# Nanobody swaps against a Flammeovirga HNH domain protein

The target was an HNH nuclease domain-containing protein from Flammeovirga, and the sequence used may be just one domain of it. The binder was a 125-residue nanobody (VHH).

Target sequence: MNKQQQDIAWNKLKPLGKKDPFLWRQDQCGAAIYRYSYGKTTAFGWEVDHIYPKGLQGNITKKAVNGINNSYNLIAMHWKNNKSKSINYPSFNSAVTYDSKKRANVNSNKNFTVNILVQVILRLIFGI

Starting nanobody: QVQLVETGGGLVQTGGSLRLSCKASGRTSSIFYMGWFRQAPGKERDFVAKILWRLGITTYADSVKGRFTISRDNASNMVYLLMNNLKPEDTAVYYCAASQSIFGSLSDERYVVYWGQGTQVTVSS

Here is the predicted structure of the unmutated complex.
């Protein structure tokens, strides 16, 4: 993912508490991610996730700007949570979440569902 | 890069109406919310209204509910604020805002928000 796609994905997330939102965010599962750990398989490493999974793109019936890489389909996610999500949509299980007492990501296995407004938008632009 | 340009400000008497416009340009395909804020001299910037860009769902501050209407035209990348029954306390610089965040808080400075230059609205007694 290029720098612009990384920025779009990063900027969708809420800040990690009171920390600098350029440097620290939480993914949907609550895991902490660090801006400069993009593409790294480290404690705060993250990737650009396809909210509607690339493996399901065969279900898409409408042509979107940039296809599966449409800006509404990109979000930053901790690499372990992205691996746990796999091709599951609209619900998936987490692998890690942030523990503020430990100041670290810890193991987690909770079910999450893509935001309903995001699901409606993706249905509109992808025809799913 | 999203650029926002406001127009339509001016001087109006109490009870009057104005319509503000905001043109969005640049990377508008990533916008999730657009909205309006206002700032009176010496005060913090206050939330006025927001709209979910793709779906048209609206939210208003209590102080303007029933008097102001936010709307959008996706084809022209325009957002509007129709302000009716204006009061002296509505006097402020009005700013257009846009956010890529899915959590919907345009007032939380920790989210990335793009701002216009502002347009002055003055409501005379």
């Amino acid at each position: 993912m290029n720098k612009q796609q990384q920025d779009i994905a990063w900027n969708k997330l809420k800040p990690l508490g009171k920390k600098d939102p350029f440097l620290w965010r939480q993914d949907q599962c609550g895991a902490a991610i660090y801006r400069y750990s993009y593409g790294k398989t480290t404690a705060f490493g993250w990737e650009v996730d396809h909210i509607y999974p690339k493996g399901l793109q065969g279900n898409i019936t409408k042509k979107a700007v940039n296809g599966i890489n449409n800006s509404y389909n990109l979000i930053a996610m901790h690499w372990k949570n992205n691996k746990s999500k796999s091709i599951n949509y609209p619900s998936f299980n987490s692998a890690v979440t942030y523990d503020s007492k430990k100041r670290a990501n810890v193991n987690s296995n909770k079910n999450f569902t893509v935001n309903i407004l995001v699901q409606v938008i993706l249905r509109l632009i992808f025809g799913i | 890069q999203v650029q926002l340009v406001e127009t339509g400000g001016g001087l109006v008497q109490t009870g009057g109406s104005l319509r503000l416009s905001c043109k969005a340009s640049g990377r508008t395909s990533s916008i999730f919310y657009m909205g309006w804020f206002r700032q009176a001299p010496g005060k913090e910037r206050d939330f006025v209204a927001k709209i979910l860009w793709r779906l048209g769902i609206t939210t208003y501050a209590d102080s303007v509910k029933g008097r102001f209407t936010i709307s959008r035209d996706n084809a022209s990348n325009m957002v509007y604020l129709l302000m009716n029954n204006l009061k002296p306390e509505d006097t402020a610089v009005y700013y257009c805002a846009a956010s890529q965040s899915i959590f919907g808080s345009l007032s939380d400075e920790r989210y990335v928000v793009y701002w216009g230059q502002g347009t002055q609205v003055t409501v005379s007694s």

The site on the target combined an N-terminal helix (Q4 to K12), the loop following it (L13 to G17), a patch around Y72, and a C-terminal helix bearing L117, V118 and I121. Every structure and every effect on binding described here was a computational prediction, not an experimental measurement.

Each candidate was built on and compared with the reference, meaning the best design up to that point. Swaps always refer to the nanobody, whose residues are numbered sequentially rather than by an antibody scheme.

## S30->G, F32->Y and R54->I

In the starting design, CDR1 residue S30 rested on target I8, and F32 lay against target Y72, V118 and I121. R54, in CDR2, also met Y72 and I121.

The candidate ranked higher and became the reference. G30 only grazed target S71 and Y72, while Y32 kept Y72 and I121 and traded V118 for K12. I54 held the same partners as the arginine. An uncharged side chain plausibly suited that greasy patch better, though the three swaps shared the credit.

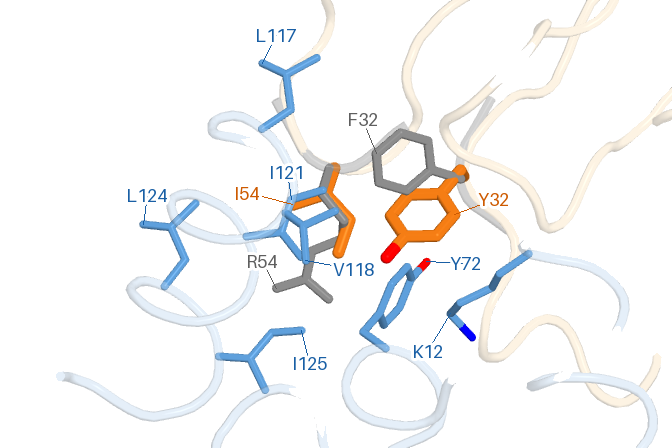
F32->Y and R54->I near target K12, Y72 and I121, with old side chains in gray, new ones in orange and target residues in blue. Here and below, any dashes link polar atoms that lie close in one sampled model; the discussion ignores those that don't recur across predictions.

## Y32->F and Q100->S

Y32 sat against target K12, Y72 and I121. In CDR3, Q100 leaned on target I8 and N11 and hydrogen-bonded to N11.

This pair ranked lower. F32 touched V118 and I121 but no longer K12 or Y72, and S100 bonded to the backbone of N11 without reaching I8. Losing either the tyrosine hydroxyl or the length of glutamine could have been responsible.

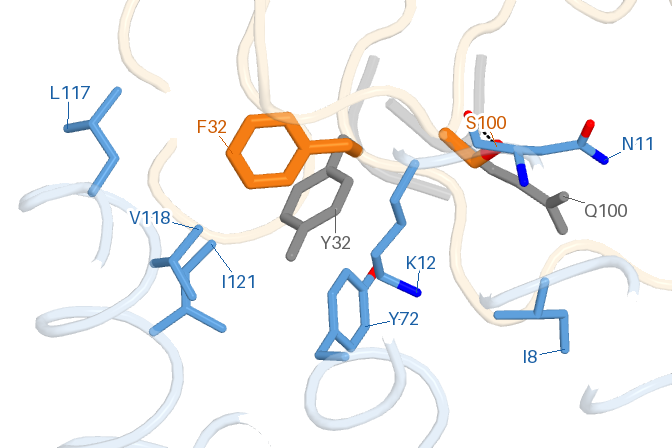
Y32->F and Q100->S, shown with target I8, N11, K12, Y72 and I121.

## I102->P

I102, in CDR3, lay against L117 and V118 on the target's C-terminal helix.

With proline there, the design ranked higher and took over as the reference. P102 touched both K12 and V118, spanning two target helices, and nanobody R27 gained a salt bridge to target D7. Proline's ring restricts the backbone, so it may have held CDR3 in a fitting shape while still offering a nonpolar surface.

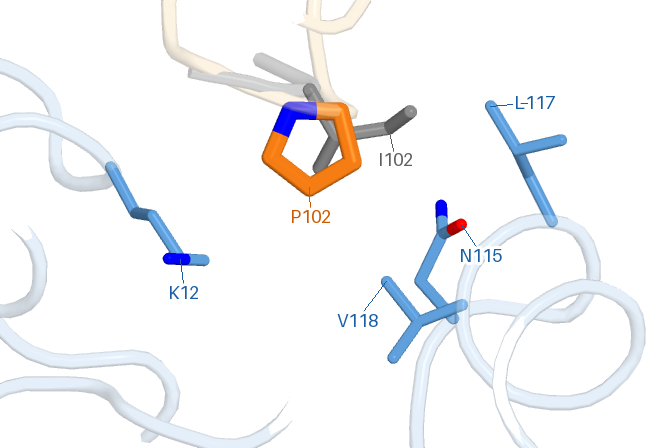
I102->P beside target K12, L117 and V118.

## S99->N, Q100->A and P102->I

S99 had no stable contact with the target. Q100 hydrogen-bonded to target N11, and P102 nestled against target K12 and V118.

The combination ranked much lower. N99 made no lasting contact either, A100 touched N11 without the hydrogen bond, and I102 merely brushed N115 and V118. Undoing the proline probably explained part of the fall, and the missing glutamine amide may have added to it.

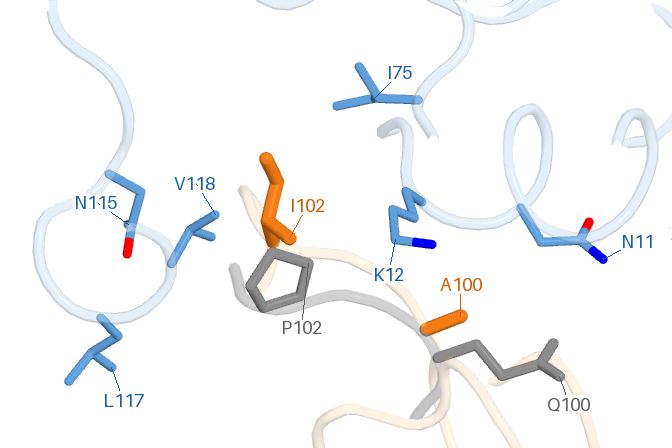
P102->I and Q100->A among target N11, K12, N115 and V118.

## P102->G

This swap removed the ring that rested on target K12 and V118.

Glycine ranked lower, and P102 stayed. G102 had only glancing contact with target N115, L117 and V118. Having no side chain and a very flexible backbone, it likely gave up both the packing and the shape that proline supplied.

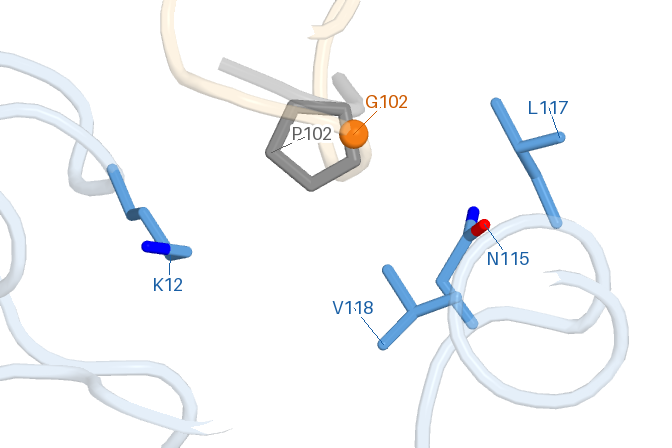
P102->G with target K12, N115, L117 and V118.

## V112->R

V112, late in CDR3, touched P15 in the target's loop.

The ranking was essentially unchanged, and the reference was kept. R112 found no steady partner, which suggested that the valine's contact mattered little and that a positive charge here offered no net benefit.

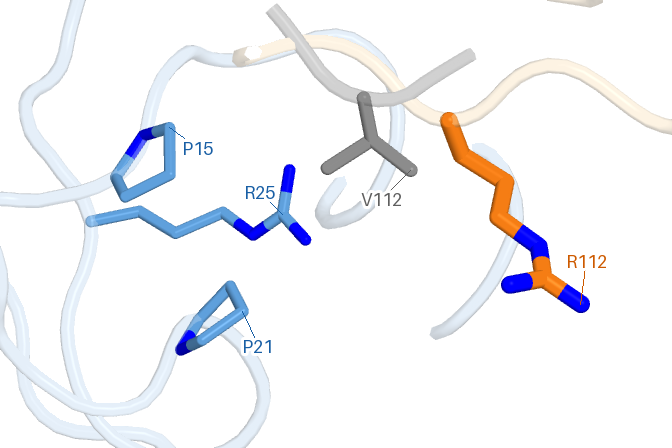
V112->R near target P15, P21 and R25.

## I57->T and L106->A

Neither I57 in CDR2 nor L106 in CDR3 was in steady contact with the target.

The candidate ranked higher, and both swaps were carried forward in a new reference. T57 and A106 also stayed off the target. Elsewhere, nanobody S29 gained a hydrogen bond to target Q4, Y32 shifted from target K12 to L117, and L55 met target I121, while the R27 salt bridge disappeared. The contacts gave no clear explanation, although an indirect effect on loop shape was possible.

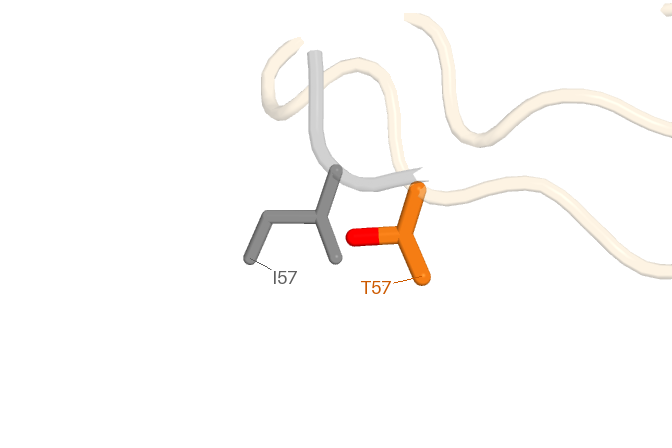
I57->T, with no target residue close enough to be drawn.

## L52->K and Y111->S

L52, in CDR2, made a hydrophobic contact with target L117. The ring of Y111, in CDR3, lay along target K14 and P15.

Together the swaps ranked far lower. K52 still reached L117, but S111 lost touch with the target. Aromatic rings pack well against proline and the carbon chain of lysine, and serine could replace neither contact. A charge beside L117 may have been a further cost.

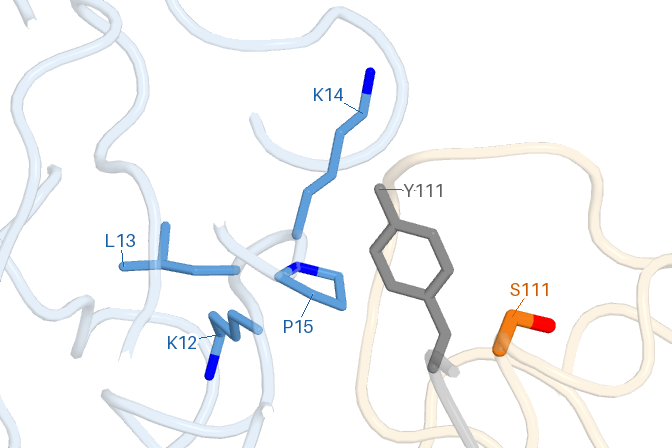
Y111->S next to target K12, L13, K14 and P15.

## Y33->M and I54->V

Y33, in CDR1, only skimmed target L117, while I54 pressed on target Y72 and I121.

The result ranked well below the reference. M33 had no stable target contact, and V54 kept both of the isoleucine's partners. Such small contact changes did not account for so large a drop. Y33 may have supported the neighboring loops, or valine may have filled the patch less completely.

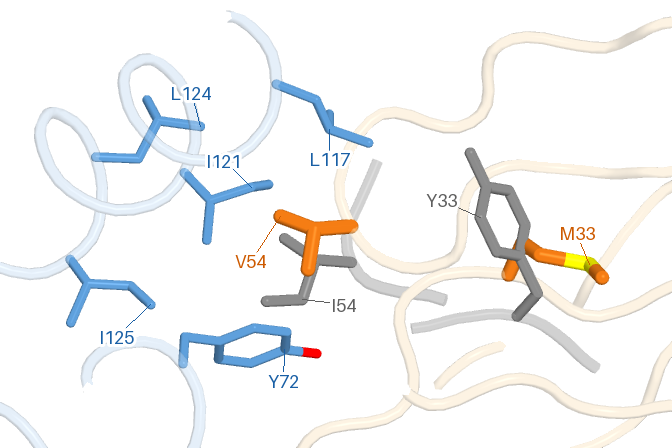
I54->V and Y33->M facing target Y72, L117 and I121.

## L52->Y, F103->L and Y111->L

L52 rested on target L117. F103, in CDR3, sat among target K12, I75 and N115, and Y111 covered target K14 and P15.

This candidate ranked lower. Y52 stayed on L117, L103 moved over to L13 and K14, and L111 made only faint contact with the target's loop and R25. Leucine seemed a poor substitute for the two flat rings, but no swap was isolated.

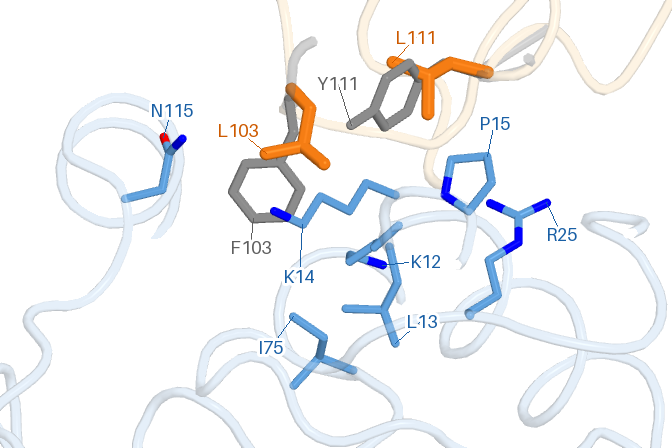
F103->L and Y111->L with target K12, L13, K14, P15, I75 and N115.

## G30->V, Y32->L and Q100->Y

G30 grazed target S71 and Y72, and Y32 lay on target Y72 and L117. Q100 contacted target I8 and N11, with a hydrogen bond to the latter.

The three swaps ranked far lower. V30 picked up I8, but L32 retained only Y72, and Y100 touched I8 and N11 without bonding. The added bulk at 30 and 100 apparently could not make up for losing the ring at 32 and the polar link to N11.

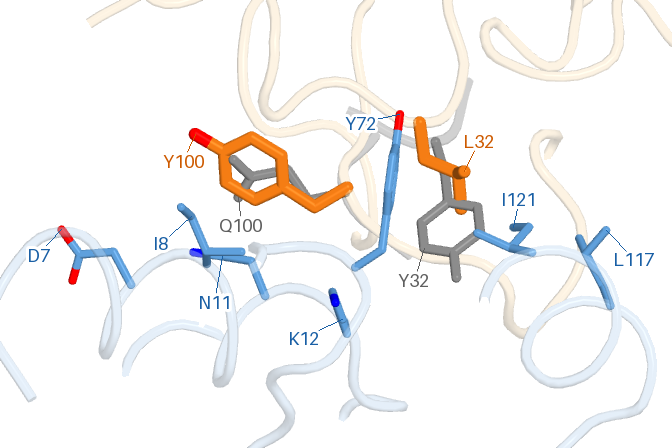
Q100->Y and Y32->L around target I8, N11, Y72 and L117.

## P102->D

In the reference, P102 still bridged target K12 and V118.

Aspartate ranked much lower. D102 kept V118 but formed no salt bridge with K12, and neighboring F103 lost its own contact with that lysine. An unpaired carboxylate against a nonpolar surface was probably costly, on top of the loss of proline's rigidity.

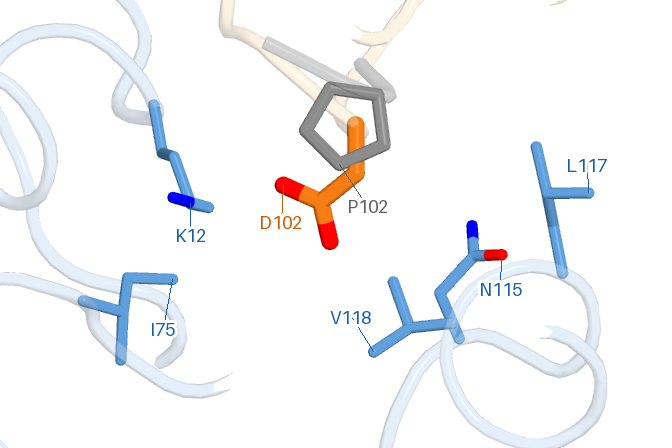
P102->D amid target K12, N115, L117 and V118.

## S29->R and G30->M

S29, in CDR1, hydrogen-bonded to target Q4, and G30 made slight contact with target S71 and Y72.

The reference held, as this candidate ranked lower. R29 hardly reached Q4, whereas M30 settled against S71 and Y72. Nanobody R27 also came away from Q4, so the two long side chains may have displaced this stretch of CDR1.

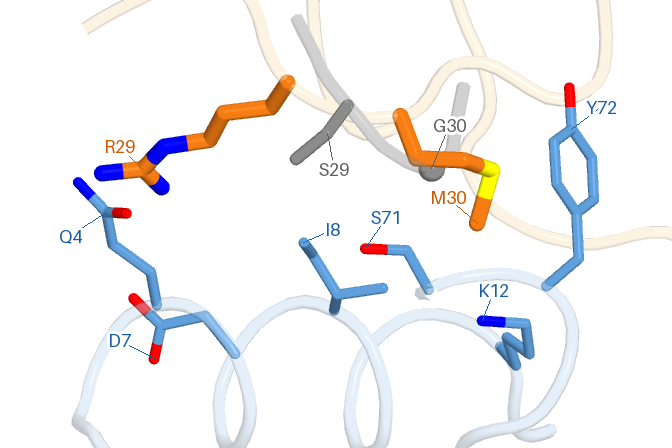
S29->R and G30->M near target Q4, S71 and Y72.

## G30->D, L52->K and F103->H

G30 lay lightly by target S71 and Y72, L52 touched target L117, and F103 fitted among target K12, I75 and N115.

This set ranked a long way lower. D30 met I8 and K52 stayed on L117, each placing a charged residue against a hydrophobic one. H103 gained a hydrogen bond to N115 but let go of K12 and I75. All three swaps added polarity near nonpolar surface, a likely cause of the loss.

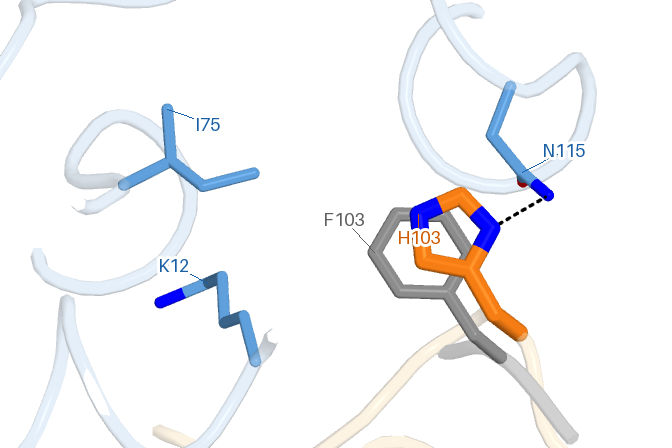
F103->H beside target K12, I75 and N115.

## S101->E

S101, in CDR3, tucked against target K12 and hydrogen-bonded to its backbone.

The swap ranked far lower. E101 only brushed N11 and K12, with no hydrogen bond or salt bridge, and nanobody F103 lost target K12 and I75. Glutamate was probably too long for this close approach and, unlike serine, could not donate a side-chain hydrogen bond. A nearby lysine was not enough to make an acid useful.

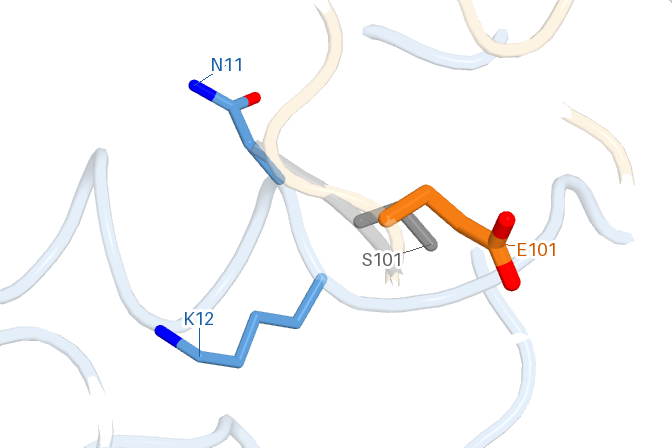
S101->E next to target N11 and K12.

## Y33->D, Q100->Y and Y111->F

Y33 had marginal contact with target L117. Q100 touched target I8 and bonded to N11, while Y111 lay over target K14 and P15.

The candidate ranked much lower. D33 made no steady contact, Y100 kept only I8, and F111 kept only K14. Replacing Y33 and introducing Y100 had each featured in an earlier large drop, so either could have contributed, as could the lost P15 contact.

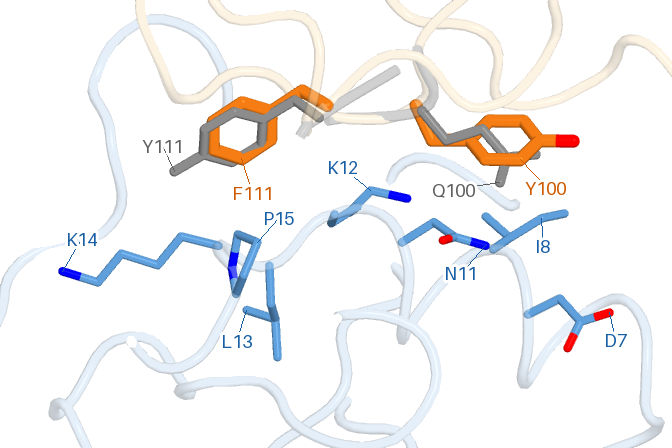
Q100->Y and Y111->F with target I8, N11, K14 and P15.

## Y111->S

Here Y111, which rested on target K14 and P15, was replaced on its own.

Serine ranked lower and again had no stable contact with the target, supporting a role for the ring against that loop. The drop was smaller than when L52->K accompanied it, implying that the lysine had carried a cost of its own.

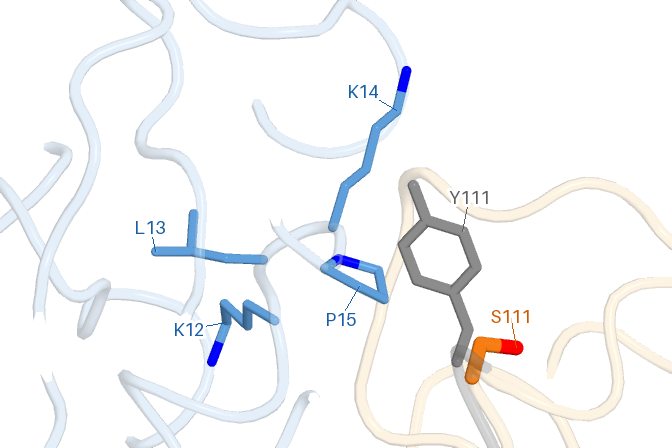
Y111->S alongside target K14 and P15.

## The best design

The best design was the reference formed by I57->T and L106->A, which also carried S30->G, F32->Y, R54->I and I102->P. It ranked far higher than the starting nanobody, and its interface was predicted with confidence.

Final nanobody: QVQLVETGGGLVQTGGSLRLSCKASGRTSGIYYMGWFRQAPGKERDFVAKILWILGTTTYADSVKGRFTISRDNASNMVYLLMNNLKPEDTAVYYCAASQSPFGSASDERYVVYWGQGTQVTVSS

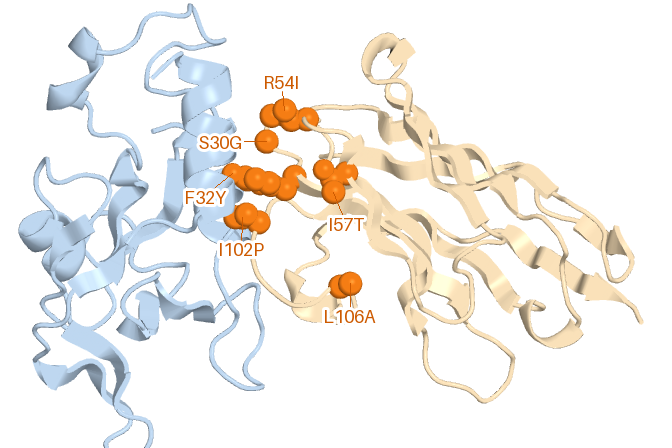
The whole final complex, with the target in pale blue, the nanobody in pale orange and side chains that differ from the start as orange spheres.

## What the predictions favored for this target

The clearest preferences lay in CDR3. The predictions favored a small hydrogen-bonding serine at 101 against the backbone of target K12, proline at 102 between target K12 and V118, and a large ring at 111 over target K14 and P15. Single swaps supported each of these.

Evidence from combined swaps pointed to Q100 for bonding to target N11, and to F103 for the space among target K12, I75 and N115. On the hydrophobic face formed by target Y72, L117 and I121, it favored Y32, L52 and I54, with the unvaried L55 alongside. It also leaned toward keeping Y33 and small residues at 29 and 30. Nanobody position 112 tolerated arginine, and the smaller T57 and A106 helped as a pair without touching the target.

The changes to avoid, by these predictions, were acids at 101 or 102, charges beside the target's hydrophobic residues, and loss of the proline or the aromatic rings that lay against the target.